# Tuning a minibinder against a phage portal protein

The target was a phage portal protein from Bacillota, possibly a single domain of it.

Target sequence: MSEILSIEQLREMANPIIKVPNFDNTGYINIRVQRPKLLKMAAEGKIPNHLMNIAATIINGRPLSKQKELTPEEYIKEINGAMELYCRACMVEPTYEEMKEILTDDQKATIFNWGIGEVQVLDSFRTNEGNGSSNNNGKALQEKTK

Starting binder sequence: SEEEEEEEEERIFEEVEATFKRAAVRRRQALTMLRRGEVSPEEFVRMWKEIEELKERAYERLYEIARRRAQ

Modelled complex:
């Protein structure tokens, strides 16, 4: 009796539902999301031109705060671009394209906070066996994470 | 002892989790304050950089645990 999951079960795990603020902040709506796959988006030509520099920065692991001096306005533009990029990468149902004209700033920020993945990183350290601890081959071990 | 080390690590995980949750709240608050004109662009950038520094310190604590486990 193996613990092999069906493709439907795997899709549910890969595409969880999260709560984001509703349009008047009086409650929440559910949306389906995925972990961002920025390299895949770049390879498939799905990153808009106005986000290409920001995407390259994030893919290369360079924090916005550590880049050359930016005016406050330039820095804010980069933050807004990063939030748009994560919404585009993370939104599955509805997609970003379906919802872009009505997304609120609070909804975008919520998706961004989920997309940057800080809680998921912490969870991987807590399970500890085989996660991120050793030298090398963590990728192979991560593929077998339950 | 091993038991004391495990207790310390769990304490660190709880502090890091609290830090990440606080960072998420503070990002939304900073964006709202900027939109409402309650902070200047310069103040907003300062707030955002402080949030990033909190995050960096939390990651450093996690990486230290990973290094100790690799010994």
């Amino acid at each position: 009796m193996s613990e092999i999951l069906s493709i439907e079960q795997l899709r549910e795990m890969a595409n969880p539902i999260i709560k984001v603020p509703n349009f008047d902040n009086t409650g929440y709506i559910n949306i389906r999301v995925q972990r961002p796959k920025l390299l895949k988006m770049a390879a498939e030509g799905k990153i808009p031109n106005h986000l290409m520099n920001i995407a390259a920065t994030i893919i290369n692991g360079r924090p916005l705060s550590k880049q050359k001096e930016l005016t406050p306005e330039e820095y804010i533009k980069e933050i807004n671009g990063a939030m748009e990029l994560y919404c585009r990468a993370c939104m599955v149902e509805p997609t970003y394209e379906e919802m872009k004209e009505i997304l609120t700033d609070d909804q975008k920020a919520t998706i961004f906070n989920w997309g940057i993945g800080e809680v998921q990183v912490l969870d991987s350290f807590r399970t500890n066996e085989g996660n991120g601890s050793s030298n090398n081959n963590g990728k192979a071990l991560q593929e077998k994470t339950k | 002892s091993e038991e004391e080390e495990e207790e310390e690590e769990e304490r660190i995980f709880e502090e890091v989790e609290a830090t990440f949750k606080r960072a998420a709240v503070r990002r939304r608050q900073a964006l709202t304050m900027l939109r409402r004109g309650e902070v200047s662009p310069e103040e907003f950038v300062r707030m955002w950089k402080e949030i990033e520094e909190l995050k960096e310190r939390a990651y450093e604590r996690l990486y230290e645990i990973a290094r100790r486990r690799a010994q």

All structures and outcomes here were predicted by computation, and none was measured in an experiment.

## Trial 1: W48I and E56Y

Both mutations fell on the binder's second helix. Trp48 rested against the target's Tyr75, Ile79 and Phe112, and Glu56 formed a salt bridge with target Lys66. Predicted affinity declined steeply from the starting design, which remained the incumbent, the best design so far.

The variant could not be placed reliably on the target. Isoleucine may have been too small to cover the hydrophobic patch under tryptophan's double ring, though removing the salt bridge could also have contributed.

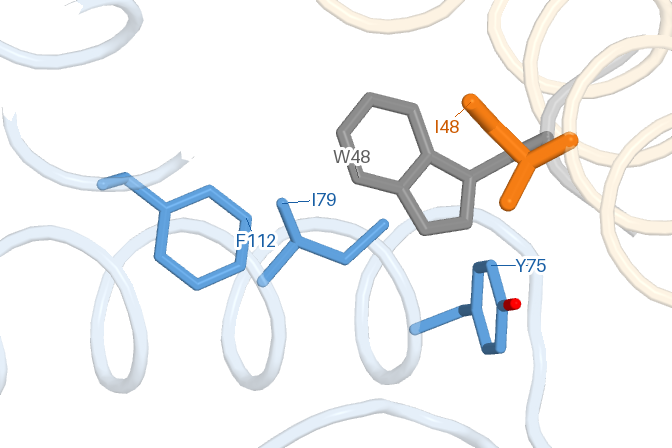
W48I, with the old side chain in gray, the new one in orange, and target Tyr75, Ile79 and Phe112 in blue. The close-ups each come from a single predicted structure, whose polar contacts are dashed; the text follows the consensus of the predictions, so the two can differ.

## Trial 2: R35D

Arg35, on the binder's first helix, made a salt bridge with target Asp105. With R35D, modelled binding held steady, and the incumbent stayed.

The new aspartate put a negative charge near Asp105. Since swapping attraction for repulsion made so little difference, this pair probably contributed little, perhaps because water screened the charges.

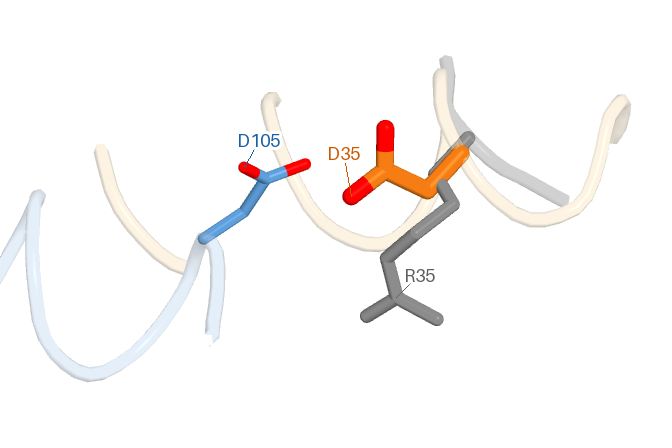
R35D beside target Asp105.

## Trial 3: K49F

The binder's Lys49, on the second helix, lay against target Ser65 and Tyr75. K49F appeared to leave predicted affinity lower and was dropped.

Phenylalanine kept the contact with Tyr75 but lost Ser65. A flexible chain with a charged tip may have suited this partly polar spot better than a rigid ring.

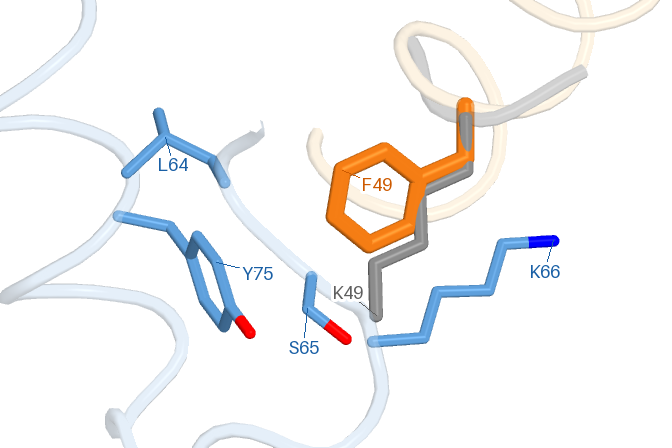
K49F among target Leu64, Ser65, Lys66 and Tyr75.

## Trial 4: L62A

Further along the second helix, binder Leu62 touched target Leu122 and Phe125. Once L62A was in place, the binder was predicted to bind much as before, so the incumbent stood.

Alanine reached only Phe125. Binder Tyr59 also came into contact with that ring, while binder Arg69 lost its hydrogen bond to the Phe125 backbone. The added packing may have offset the losses.

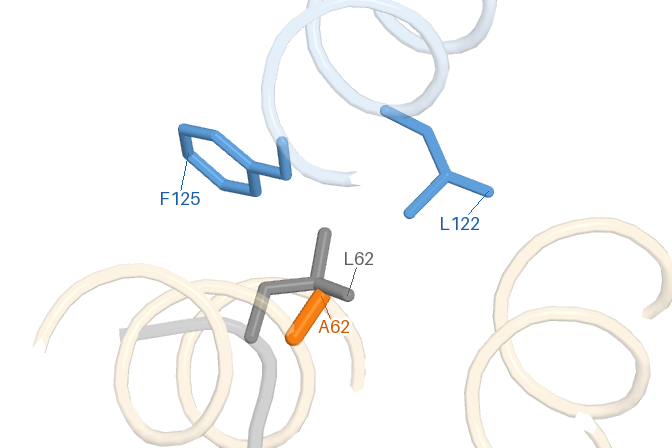
L62A with target Leu122 and Phe125.

## Trial 5: E5R and L31F

On the binder's first helix, Glu5 had no lasting contact with the target, while Leu31 sat against target Met83. The model estimated that E5R with L31F diminished binding, and the pair was discarded.

Arg5 likewise found no partner, and Phe31 touched target Ile79 as well as Met83. The larger ring may have crowded a space that fitted leucine, although this trial did not separate the two mutations.

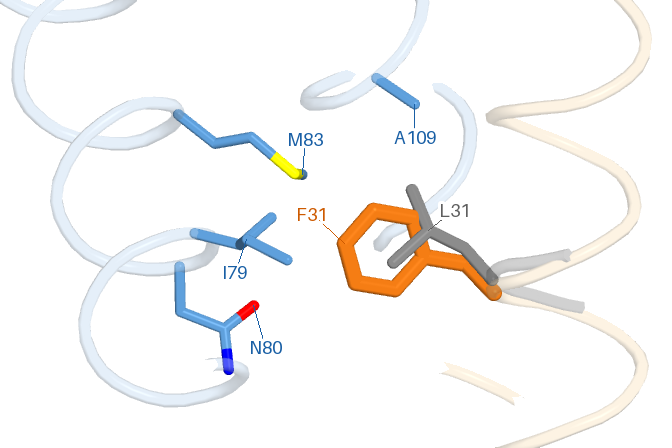
L31F with target Ile79, Asn80, Met83 and Ala109.

## Trial 6: R27K

From the first helix, binder Arg27 leaned on target Phe112, hydrogen-bonded to Asn113 and formed a salt bridge with Glu118. The sequence containing R27K was predicted to bind about as tightly, and the incumbent was retained.

Lysine held none of those contacts, and binder Ala24 also lost its packing and backbone hydrogen bond with target Asn113. The contacts did not explain why so much could be lost at no apparent cost.

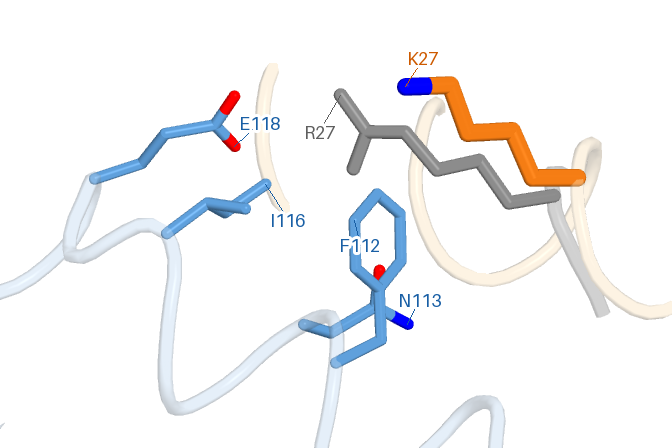
R27K with target Phe112, Asn113, Ile116 and Glu118.

## Trial 7: V16R and E17M

The binder's first-helix neighbours Val16 and Glu17 both touched target Leu122, and Glu17 also made a salt bridge with target Arg126. Computed affinity showed a decline from the incumbent, and neither mutation was kept.

The binder shifted, with Arg16 against target Glu118 and Met17 against Glu118 and Val119. Binder Phe13 lost target Leu122 and Phe125, and binder Leu62 lost Phe125. Disturbing this hydrophobic cluster was a likely cause, though either mutation could have started it.

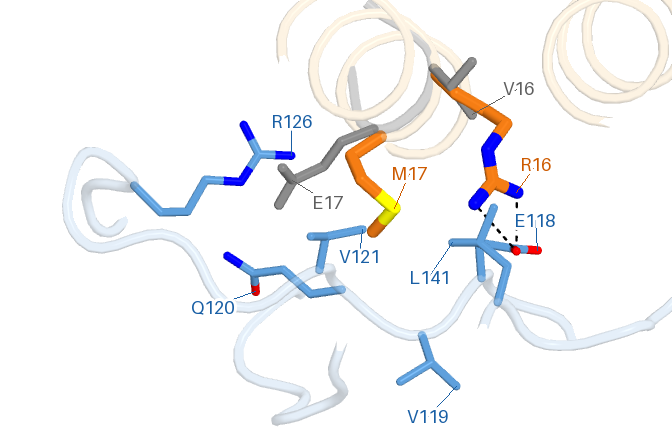
V16R and E17M, with the old binder laid onto the new pose, near target Glu118, Val119, Val121 and Arg126.

## Trial 8: K55T

Lys55, on the binder's second helix, rested on target Glu118. When K55T was tried, modelled binding rose, and the variant became the incumbent.

The shorter threonine only grazed Glu118, so the contacts offered no clear explanation. One possibility was that confining a long, flexible lysine there cost more than its contact returned.

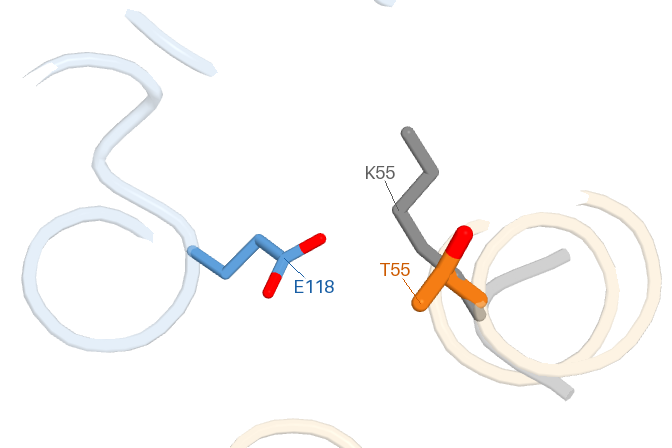
K55T beside target Glu118.

## Trial 9: W48K

In the new incumbent, binder Trp48 lay against target Ile79 and Phe112. W48K seemed to leave predicted affinity far lower, and tryptophan stayed.

As in trial 1, no dependable bound arrangement emerged, but this time the mutation stood alone. The results with both hydrophobic isoleucine and charged lysine suggested that this patch needed a broad nonpolar surface like tryptophan's.

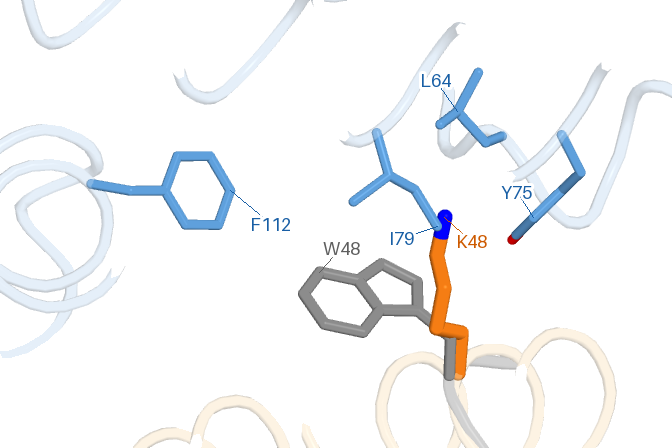
W48K, with the variant laid onto the earlier design's pose, near target Leu64, Tyr75, Ile79 and Phe112.

## Trial 10: V45A

Binder Val45, a helical turn from Trp48, contacted target Pro72 and Tyr75. With V45A introduced, the binder was expected to bind as before, and the mutation was not carried forward.

Alanine touched the same residues, and binder Glu52 gained a hydrogen bond to the backbone of target Leu64. A small nonpolar side chain was apparently enough here.

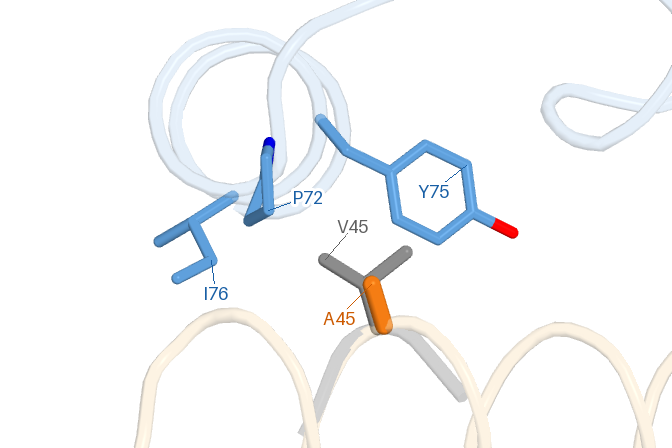
V45A with target Pro72, Tyr75 and Ile76.

## Trial 11: V16Y and R28H

On the binder's first helix, Val16 touched target Leu122 and Arg28 formed a salt bridge with target Asp106. The model estimated that the pair greatly diminished binding, so it was set aside.

Tyr16 kept Leu122 and hydrogen-bonded to the backbone of target Glu118. His28 lay against target Asp106 and Ala109 without a salt bridge, and binder Leu62 lost Leu122. Tyrosine's bulk, histidine's mostly neutral ring, or both could have been responsible.

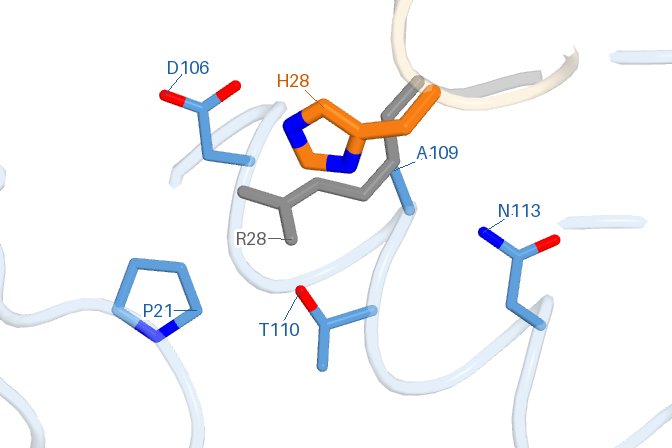
R28H with target Pro21, Asp106, Ala109, Thr110 and Asn113.

## Trial 12: F13D and R35N

Also on the first helix, binder Phe13 nestled against target Leu122, Phe125 and Arg126, while binder Arg35 paired with target Asp105. The sequence containing F13D and R35N was predicted to bind more loosely and was not kept.

Asp13 made a salt bridge with Arg126 but gave up Leu122 and Phe125, and Asn35 hydrogen-bonded to Asp105. Target Phe125 lost binder Ala66 and its hydrogen bond from binder Arg69, instead touching Ile65 and Arg69, which also paired with target Glu129. Since position 35 had tolerated aspartate, losing the Phe13 ring was the likelier cause.

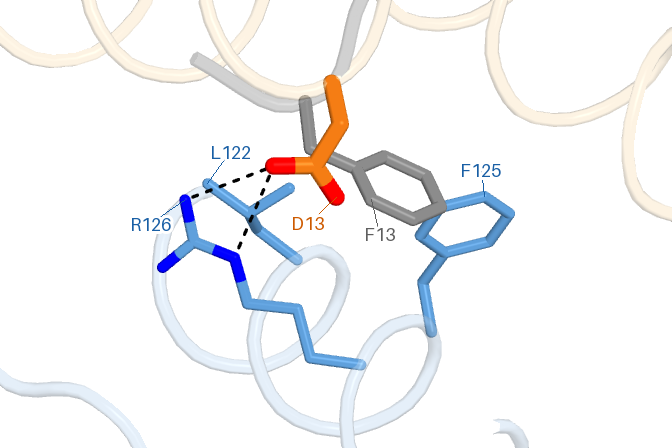
F13D with target Leu122, Phe125 and Arg126.

## Trial 13: Y59F

Tyr59, on the binder's second helix, sat against target Glu118 and Val121. Predicted affinity for Y59F showed no real departure from the incumbent, which stayed.

Phenylalanine made the same contacts, suggesting that the ring did the packing and the hydroxyl added little.

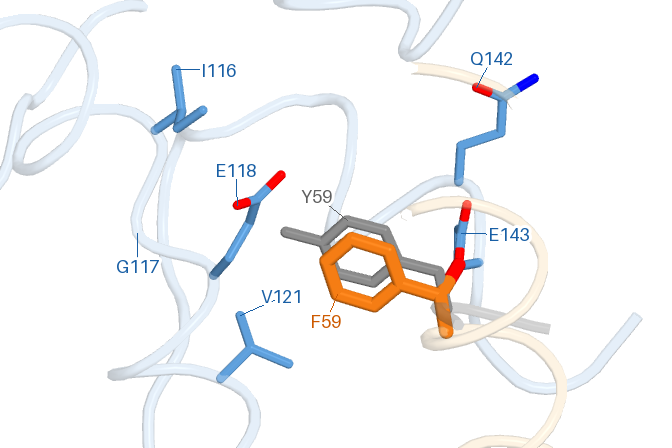
Y59F near target Ile116, Gly117, Glu118 and Val121.

## Trial 14: T55N and L62I

On the second helix, binder Thr55 just brushed target Glu118, and binder Leu62 contacted target Leu122 and Phe125. When T55N and L62I were tried together, modelled binding dropped, and the incumbent held.

Asn55 gained a hydrogen bond to Glu118 and Ile62 kept leucine's partners, so the contacts did not account for the decline. The hydrogen bond may not have repaid the cost of shedding water, or isoleucine's branching near the backbone may have fitted poorly.

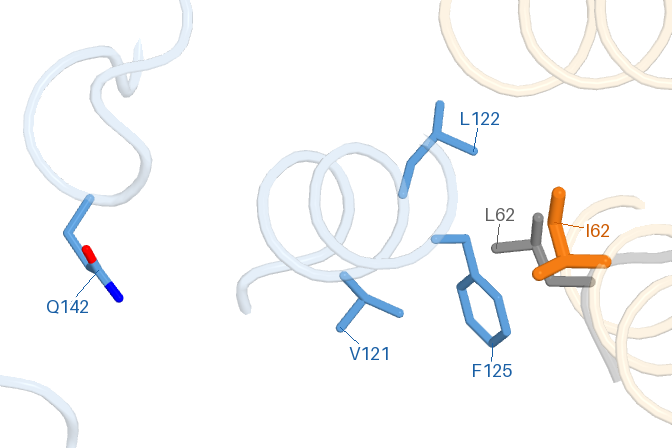
L62I with target Val121, Leu122, Phe125 and Gln142.

## Trial 15: E5R and E52V

Binder Glu5, on the first helix, had no stable target partner. Glu52, on the second, hydrogen-bonded to the backbone and side chain of target Ser65. E5R with E52V appeared to leave predicted affinity higher, and this variant became the incumbent.

Arg5 still made no persistent contact, while Val52 settled against Ser65. Valine may have avoided the cost of partly burying a charge, and arginine could have altered long-range electrostatics. Neither was tested alone, so the credit belonged to the pair.

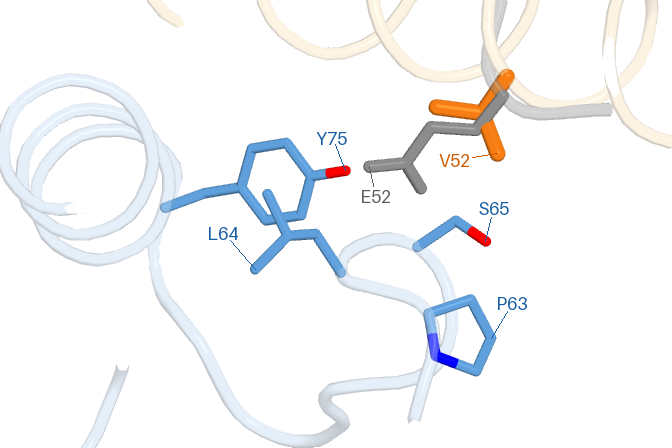
E52V with target Pro63, Leu64, Ser65 and Tyr75.

## Trial 16: R35E and F44G

Binder Arg35 paired with target Asp105, and Phe44, on the binder's second helix, covered target Ile76 and Ile79. Once both mutations were made, the binder was predicted to bind more loosely, and they were dropped.

Glu35 sat near the like-charged Asp105, and Gly44 lost contact with the target. A similar charge reversal had been tolerated in trial 2, so suspicion fell on glycine, which removed hydrophobic packing and may have destabilized the helix.

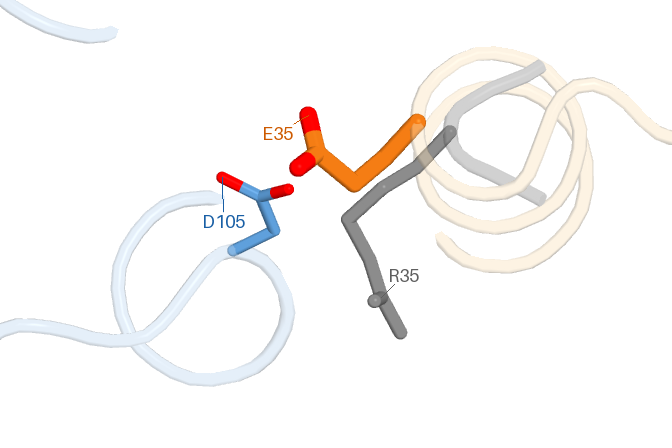
R35E beside target Asp105.

## Trial 17: E17W and F20L

On the first helix, binder Glu17 touched target Leu122 and paired with Arg126, while binder Phe20 lay against target Glu118 and Leu122. The model estimated that E17W with F20L sharply diminished binding, leaving the incumbent in place.

Trp17 still touched Leu122 but made no salt bridge, Leu20 lost its hold, and the binder shifted. Binder Glu10 and Phe13 parted from target Arg126, and binder Leu62 from target Phe125. Either mutation could have unseated this part of the interface.

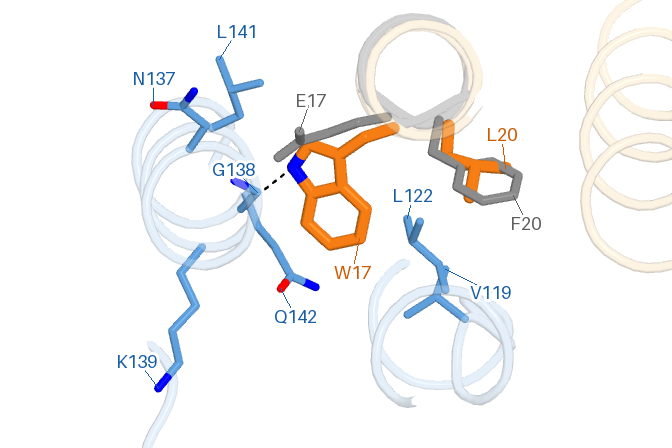
E17W and F20L, with the old binder laid onto the new pose, near target Val119, Leu122, Asn137 and Leu141.

## The final design

The best design came from trial 15 and carried E5R, E52V and K55T. Its predicted binding was far better than the starting design's, and its interface was modelled with confidence.

Final binder sequence: SEEEREEEEERIFEEVEATFKRAAVRRRQALTMLRRGEVSPEEFVRMWKEIVELTERAYERLYEIARRRAQ

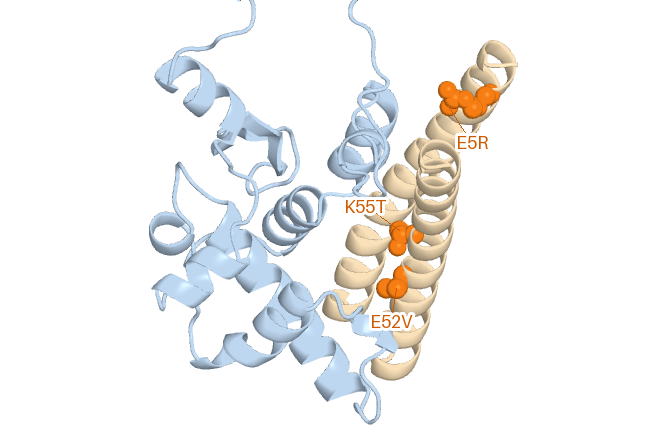
The whole final complex, with the target in pale blue, the binder in pale orange, and the side chains changed by E5R, E52V and K55T as orange spheres.

## What this target wants from a binder

The predictions favored aromatic side chains over two hydrophobic patches. At the first, around target Tyr75, Ile76, Ile79 and Phe112, binder Trp48 was the clearest anchor, supported by Phe44. At the second, around target Leu122 and Phe125, they favored binder Phe13 and Phe20, with a compact Val16 and with Glu17 paired to target Arg126. Except for Trp48, that evidence came from double mutations, as did the case for keeping binder Arg28 and Leu31.

Along the binder's second helix, the predictions favored threonine over lysine at 55, lysine over phenylalanine at 49, and valine at 52 when accompanied by Arg5. Binder positions 27, 35, 45, 59 and 62 each tolerated the single mutation tried there.

The changes to avoid, by these predictions, were replacing the aromatic anchors with smaller or charged residues and, less certainly, adding bulk at binder positions 16, 17 and 31. New hydrogen bonds and salt bridges did not rescue variants that lost hydrophobic packing.